# Side-chain replacements in a minibinder against an archaeal lipoate–protein ligase

The target is a lipoate–protein ligase from Archaea, possibly a single domain of it.

Target sequence: MTGNARLKVPGGKMIEAEVELEGKLIRYVRITGDFYFHPEEELEELEETLKGAPIHALYELVEKFLKEKKVTLVGIDAKDIVKVILNAAGQRD

Starting binder sequence: NLNPQYTPDFLRKIFKAAEAGDEEAAIAAGKAADVSEDEAKVLMHFFRKLRERGYSEEEAVNIGIGMDKPDWLRSPVQKKFKPIIDEVFAELAQ

Backbone model:
Amino acid sequence: MTGNARLKVPGGKMIEAEVELEGKLIRYVRITGDFYFHPEEELEELEETLKGAPIHALYELVEKFLKEKKVTLVGIDAKDIVKVILNAAGQRD
Amino acid sequence: NLNPQYTPDFLRKIFKAAEAGDEEAAIAAGKAADVSEDEAKVLMHFFRKLRERGYSEEEAVNIGIGMDKPDWLRSPVQKKFKPIIDEVFAELAQ
């Protein structure tokens, strides 16, 4: 199952995700947009961390990753990352 | 981008704020353009560093337009300017 979604955050930036599921597990996710994700290299590490993870654990995993890696987001927040991935996966709008 | 926030007029205001070292002017320009305080500060300090490296207002404006494109995070523009962006975030964390 492959899906794509884009979210424009009011007063913020745009985020886009491409998601492939295998059953209820994330096979891969790719995230892009025009927001700031710092350190930038941690974005690929987030994508790697989510591989093999159950889609229902997404919010906890994203929040934990951002906190542990001390990621600074500008233009979006953690809930926007989760929302666009879920929309791409077709779980919820 | 159907509704870009980073118009040339906005970016010129940010560049002027960077020349003056005036974060309040950058925040005010951001508010008028529906750009958050944090985002306006990042952009102003990025433009300040571009200016320190000899970039003209026109060059900074063109770079800023590229930063508002949907694929910016994966773009050559982002990769080229990543070291400067990293410096901005390191300074703002202090």

Every structure and outcome here comes from computation rather than experiment.

## 1. R74G

Binder R74, in a loop, forms salt bridges with target E44 and E47, hydrogen-bonds to the backbone of I31 and lies against the like-charged R30. The expectation is that R74G weakens binding greatly. No reliable complex emerges, probably because glycine can neither reach the glutamates nor complement their charge. The starting binder remains the working design.

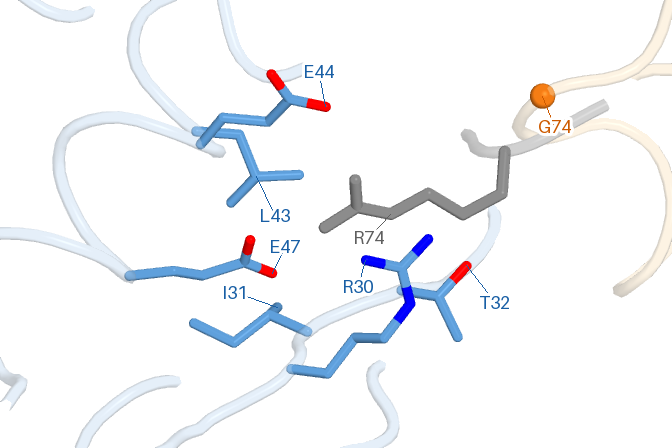
R74G is overlaid on the earlier pose near target R30, I31, E44 and E47, with the old side chain gray, the new one orange and the target blue. In every panel, a dashed line is a polar contact in that particular model; the text goes by what most predictions agree on, which may be fewer bonds.

## 2. D68E + K69A + L73V

Binder D68, in helix 4, pairs with target K13 near the like-charged D34. In the following loop, binder K69 grazes target G33 and D34, while L73 rests on T32, G33 and F35 and shares a backbone hydrogen bond with G33.

Binding-wise, this mutant is predicted to be much improved, and it becomes the working design. V73 keeps the leucine's contacts and adds target L43, A69 stays peripheral, and E68 loses the salt bridge. Binder Y6 gains a hydrogen bond to target Y36. These mixed changes do not single out a cause.

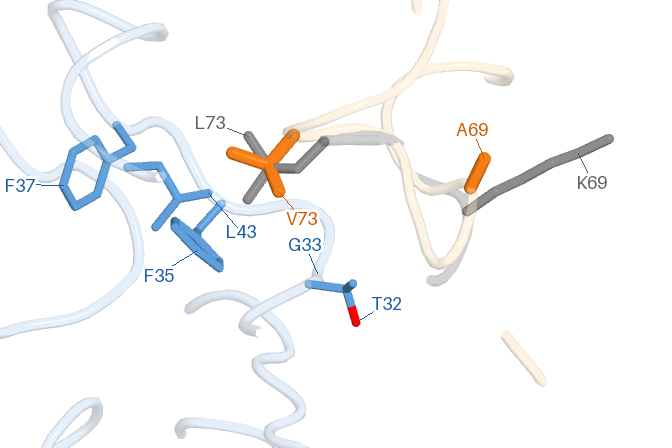
L73V and K69A are shown with target T32, G33, F35, F37 and L43.

## 3. L2N + Q78F

Binder L2, in the N-terminal loop, has no lasting target contact, and Q78, in helix 5, lies against target E40. With both replacements, the binder is predicted to bind better, and both are carried forward. N2 remains free of steady contacts, and F78 still meets E40. The ring may cover the glutamate's methylene groups better, but neither replacement is tested alone.

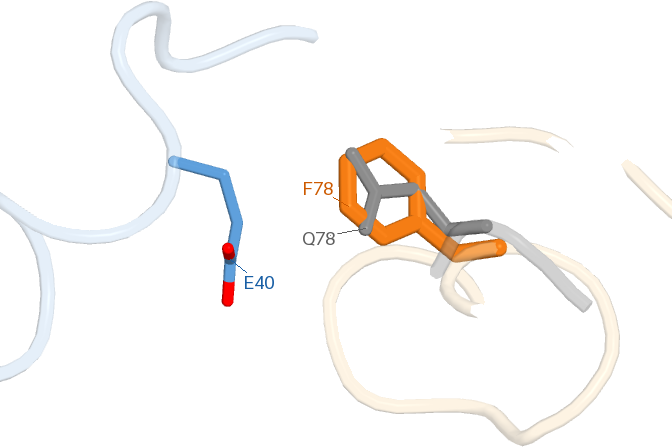
Q78F is shown beside target E40.

## 4. L43F + F89W

Binder L43, in helix 3, only brushes target Y36, whereas F89, in helix 5, nestles among target Y36, H38, T72 and V74. With L43F + F89W, the binder is expected to bind far less avidly. The mutant has no dependable placement and is dropped. Either larger side chain could crowd the surface around target Y36 or disturb the binder's own packing.

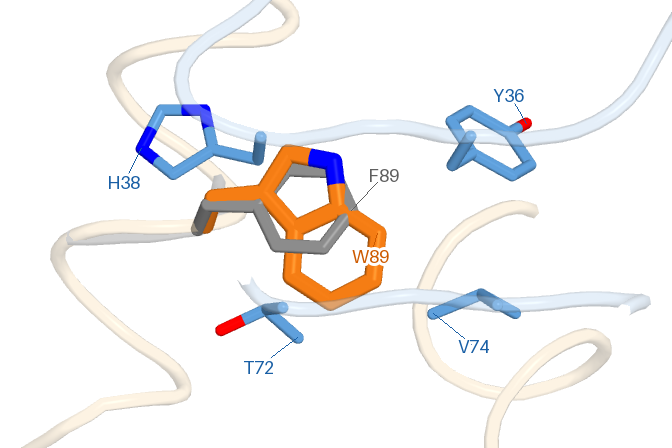
F89W is overlaid on the earlier pose among target Y36, H38, T72 and V74.

## 5. V73A + R74L + F89E

Binder V73 touches target T32, G33, F35 and L43, R74 pairs with E44 and E47, and F89 occupies the patch around Y36. This mutant is predicted to be a much weaker binder than the working design, and its position on the target is uncertain. Losing nonpolar bulk, removing a positive charge and putting a carboxylate in place of a packed ring could each contribute.

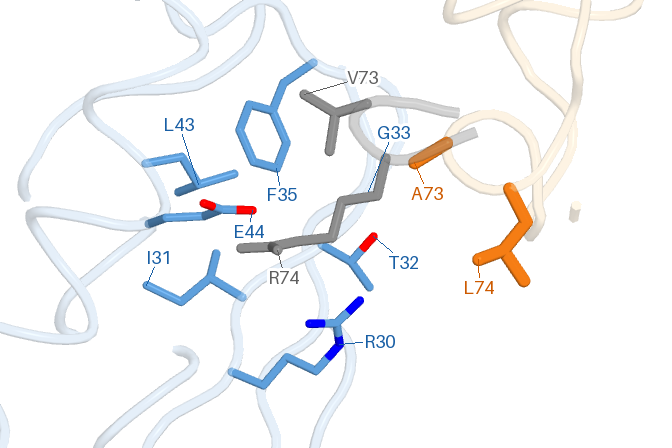
R74L and V73A are overlaid on the earlier pose near target R30, G33, F35, L43 and E44.

## 6. W72V + R74Y

Binder W72, in the loop, lies across target D34, F35 and Y36, with its backbone bonded to G33. Binder R74 bridges to target E44 and E47. The predicted bottom line is far poorer binding, with no convincing complex. Tyrosine cannot supply the arginine's charge, and valine's smaller surface may add to the loss.

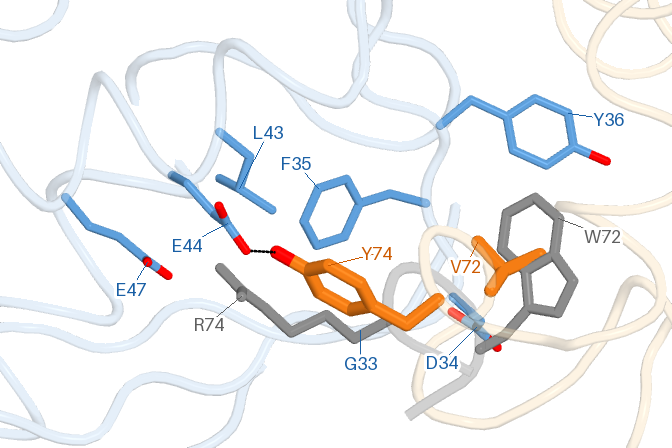
R74Y and W72V are shown with target G33, D34, F35, Y36, E44 and E47.

## 7. D71K + R74K

Binder D71, in the loop, skims target T32 and G33, while R74 engages the I31 backbone, E44 and E47. The expectation is that this pair sharply weakens binding. No trustworthy arrangement results. Lysine retains the charge at position 74 but lacks arginine's broad hydrogen-bonding head, which may matter here. K71 could also be repelled by target R30, so the effects cannot be separated.

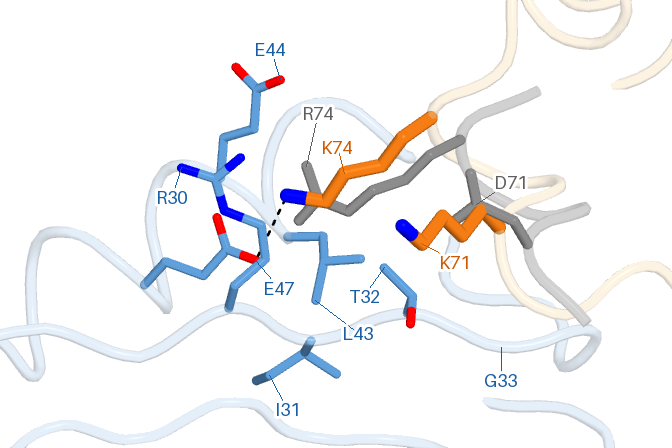
R74K and D71K are shown with target R30, I31, T32, G33, E44 and E47.

## 8. Y6W + D34S + D86N

In the binder's loops, Y6 currently hydrogen-bonds to target K13, and D34 lightly touches G11 and G12. Binder D86, in helix 5, hydrogen-bonds to target H38. Predicted binding is severely impaired in this mutant, which finds no settled position. Removing the tyrosine hydroxyl and the aspartate charges may disrupt polar contacts, though the responsible replacement is unknown.

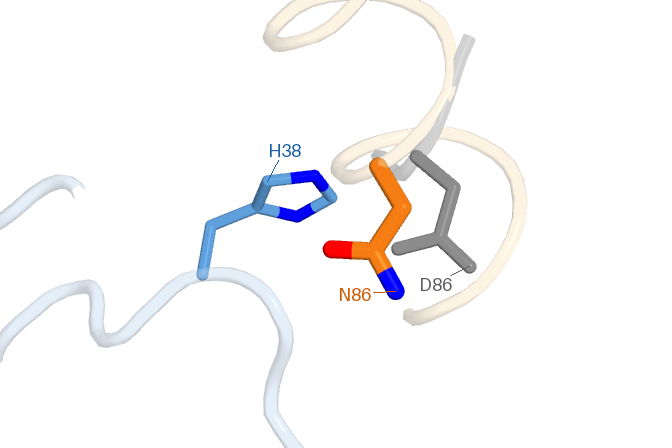
D86N is overlaid on the earlier pose beside target H38.

## 9. V73L

Binder V73 contacts target T32, G33, F35 and L43, and V73L restores the starting residue. With leucine in place, the binder is predicted to bind better, and this mutant becomes the working design.

L73 now meets target F35, F37 and E40, giving up its backbone bond to G33. Binder W72 gains a hydrogen bond to the target F35 backbone, and binder Y6 and E39 both engage target Y36. Leucine's longer reach may suit the aromatic patch, which suggests that mutant 2 owed its gain to the other replacements or to their combination with valine.

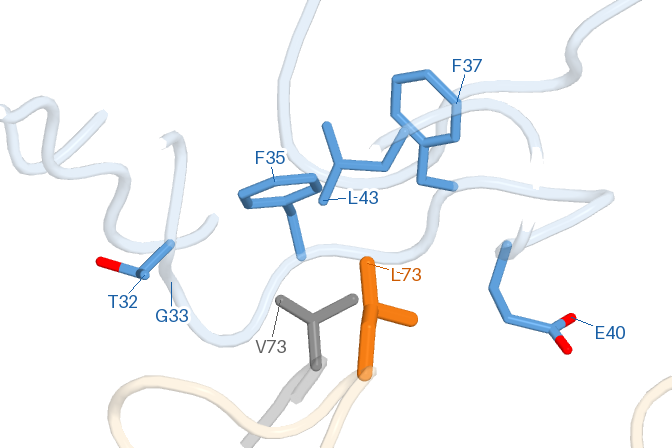
V73L is shown with target T32, G33, F35, F37, E40 and L43.

## 10. E39H + F78I + D86E

Binder E39, in helix 3, forms a salt bridge with target K13 and touches Y36 and V74. Binder F78 rests on target E40, and D86 hydrogen-bonds to H38. With these replacements, the binder is expected to bind much less avidly, and no credible complex forms. Histidine cannot reproduce the salt bridge, one possible cause alongside the changes in helix 5.

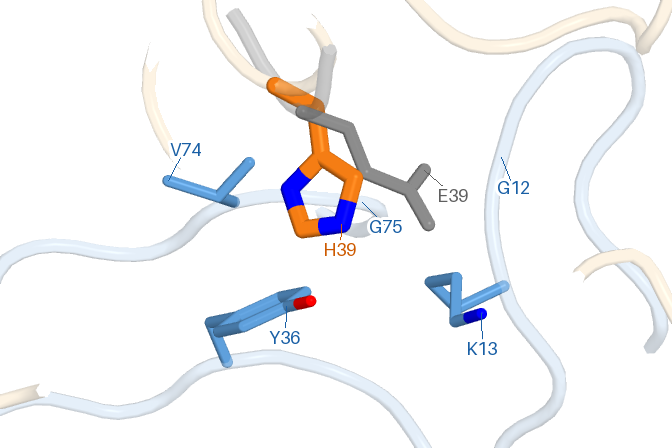
E39H is overlaid on the earlier pose near target K13, Y36 and V74.

## 11. E39Y + W72Y + R74F

Binder E39 pairs with target K13, W72 bonds to the backbone at G33 and F35, and R74 pairs with E44 and E47. The mutant is predicted to be a far weaker binder than the working design. Its placement is unresolved, plausibly because neutral rings cannot stand in for the charges at positions 39 and 74.

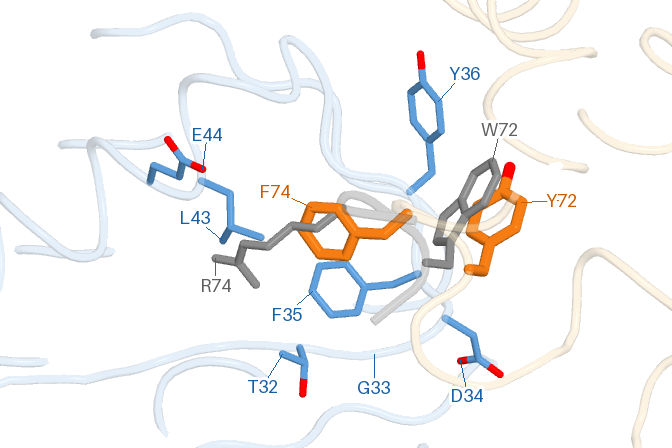
R74F and W72Y are shown with target G33, D34, F35, Y36 and E44.

## 12. D38G + D86E

Binder D38, in helix 3, hardly reaches target V74, while D86 hydrogen-bonds to H38 near the acidic E40. In sum, predicted binding is much poorer. G38 stays marginal, and E86 touches target H38 without the hydrogen bond, approaching both E40 and E41. Binder E68, which pairs with target K13 in the working design, loses that link. Charge repulsion and a helix loosened by glycine are both plausible causes.

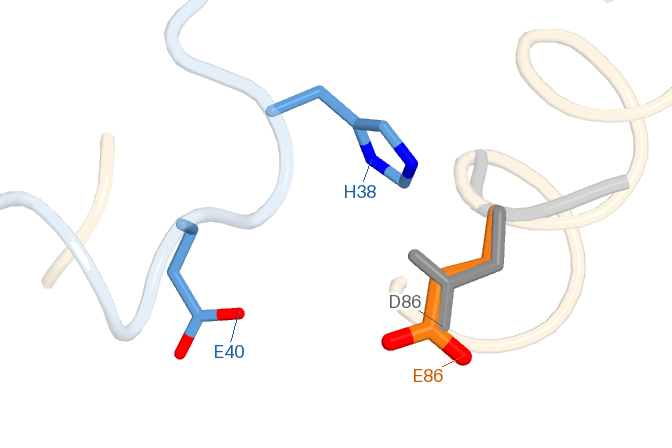
D86E is shown with target H38 and E40.

## 13. P70N

Binder P70, in the loop, shares a backbone hydrogen bond with target G33. The expectation is that P70N leaves binding about unchanged, and the working design keeps proline. N70 touches target M14 and hydrogen-bonds to E16, T32 and the G33 backbone. These additions may merely offset the cost of shedding water and losing proline's rigidity.

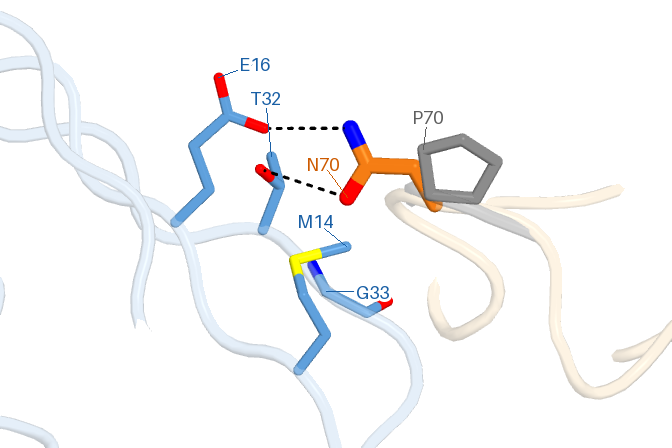
P70N is shown with target M14, E16, T32 and G33.

## 14. V42I + D86W

Binder V42, in helix 3, sits against target Y36, and D86 hydrogen-bonds to H38. Binding-wise, the mutant is predicted to be heavily impaired. I42 additionally reaches target V74, while W86 covers H38 and P39 and hydrogen-bonds to E40. The bond to H38 disappears, as does binder Q5's bond to target G12, suggesting that the added bulk shifts the interface.

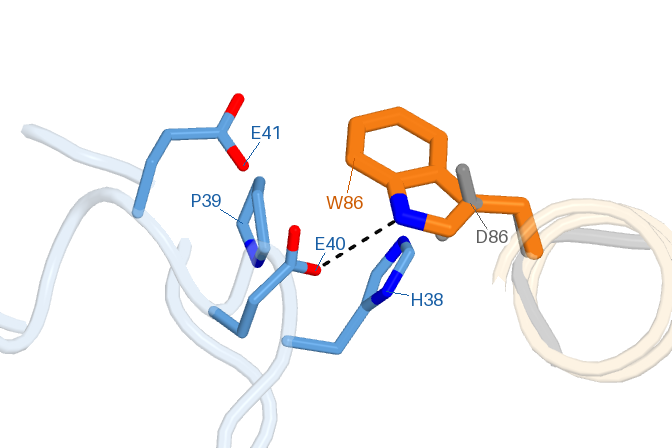
D86W is shown with target H38, P39, E40 and E41.

## 15. E39R + E68K + F78N

Binder E39 and E68 both form salt bridges with target K13, and F78 lies on E40. With all three replaced, the binder is predicted to bind far worse and has no well-defined position. Surrounding a lysine with positive charges probably turns attraction into repulsion, although loss of the F78 ring may contribute.

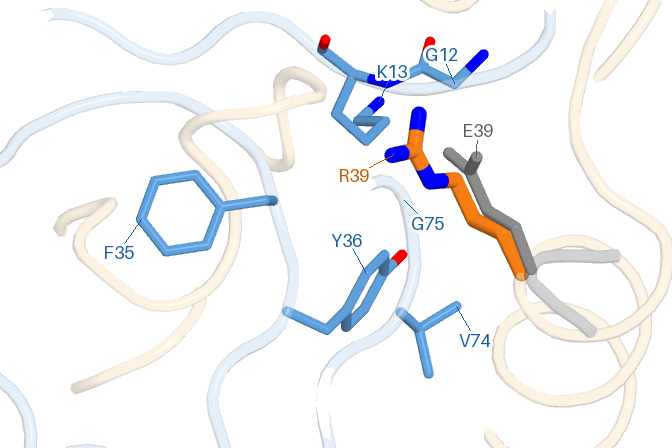
E39R is overlaid on the earlier pose near target K13, Y36 and V74.

## 16. Q5M

Binder Q5, in the N-terminal loop, hydrogen-bonds to target K8 and the G12 backbone. With Q5M, the binder is expected to bind less avidly. M5 simply leans on target G12, and binder E68 loses its salt bridge to K13. Methionine is similar in size, so the missing amide is the likely reason.

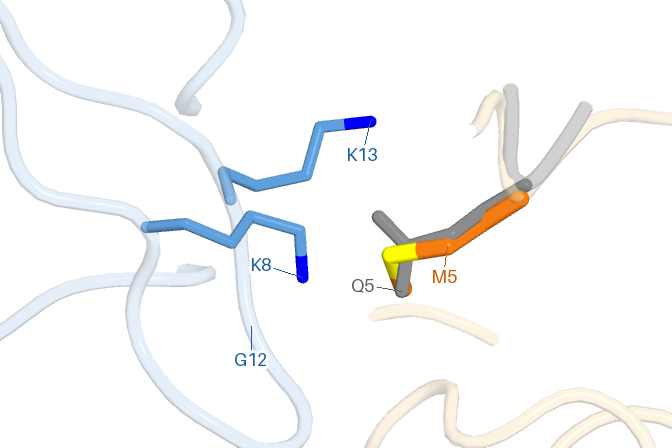
Q5M is shown with target K8, G12 and K13.

## 17. D38E + D71F + L73F

Binder D38 is at the fringe of target V74, D71 now pairs with R30 and touches T32, and L73 contacts F35, F37 and E40. This mutant is predicted to be a much weaker binder than the working design.

E38 settles against target V74, F71 keeps T32 but loses the salt bridge, and F73 meets F35 and L43. Binder P70 and W72 lose their bonds to the target backbone, suggesting that the new rings push the loop out of alignment.

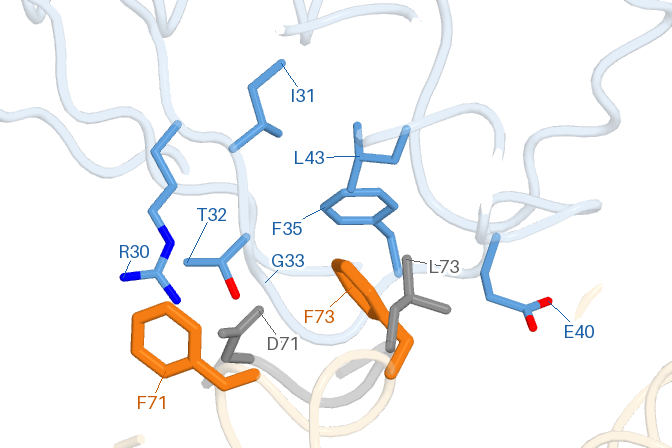
L73F and D71F are shown with target R30, T32, G33, F35 and L43.

## 18. E39T + P70I

Binder E39 contacts target K13, Y36 and V74, while P70 bonds to G33 through its backbone. The predicted bottom line is greatly reduced binding. I70 preserves the backbone bond, but T39 scarcely reaches the target, and binder Y6 releases target Y36. The short, uncharged threonine is the likelier cause, though it is not tested alone.

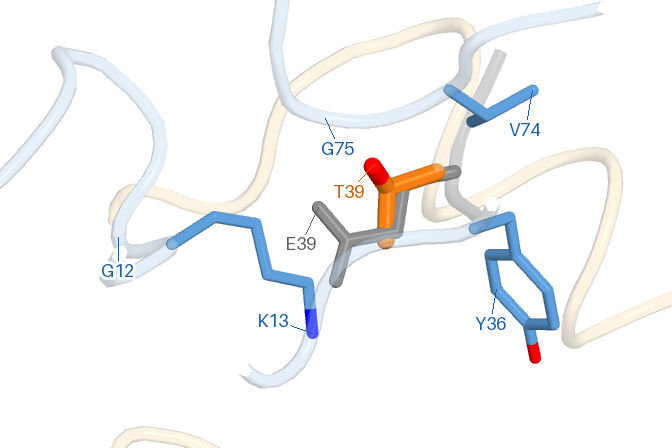
E39T is shown with target K13, Y36, V74 and G75.

## 19. Y6M + D34Q + R74W

Binder Y6 hydrogen-bonds to target Y36, binder D34 to the target G11 backbone, and R74 pairs with target E44 and E47. The expectation is that these replacements weaken binding drastically. No reliable complex is found, as with every replacement of R74, so losing the arginine may be explanation enough.

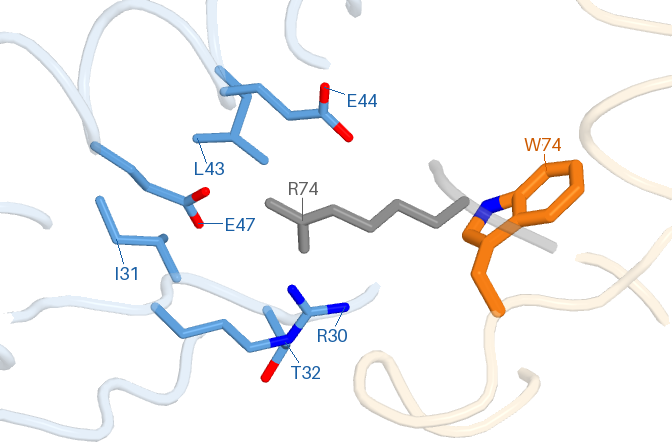
R74W is overlaid on the earlier pose near target R30, I31, E44 and E47.

## What the target asks of a binder

The best design is mutant 9, which carries L2N + D68E + K69A + Q78F relative to the start. Its interface is modelled with confidence, and it is predicted to bind far better than the starting binder.

Final sequence: NNNPQYTPDFLRKIFKAAEAGDEEAAIAAGKAADVSEDEAKVLMHFFRKLRERGYSEEEAVNIGIGMEAPDWLRSPVFKKFKPIIDEVFAELAQ

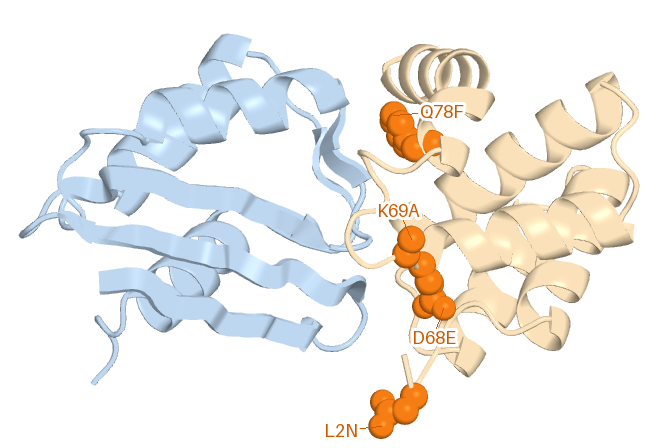
The final complex shows the target in pale blue, the binder in pale orange and the side chains that differ from the start as orange spheres.

The predictions favor a binder loop, residues 70–74, aligned with the target backbone from I31 to F35. Single replacements support arginine at position 74, facing target E44 and E47, and leucine over valine at 73, against target F35 and F37. They also support a hydrogen-bonding glutamine at position 5, while position 70 accepts proline or asparagine.

Evidence for the rest comes from combined replacements and modelled contacts. It favors acidic binder residues at 39 and 68 for target K13, and aspartates at 71 and 86 for target R30 and H38. For packing, it favors binder W72 along the target backbone, F78 against target E40, and V42 and F89 around target Y36.

The predictions argue against removing the arginine, placing positive charges near target K13, or adding bulk at binder positions 71, 73, 86 and 89. Additional contacts alone do not ensure better predicted binding, especially when they displace existing hydrogen bonds and charge pairs.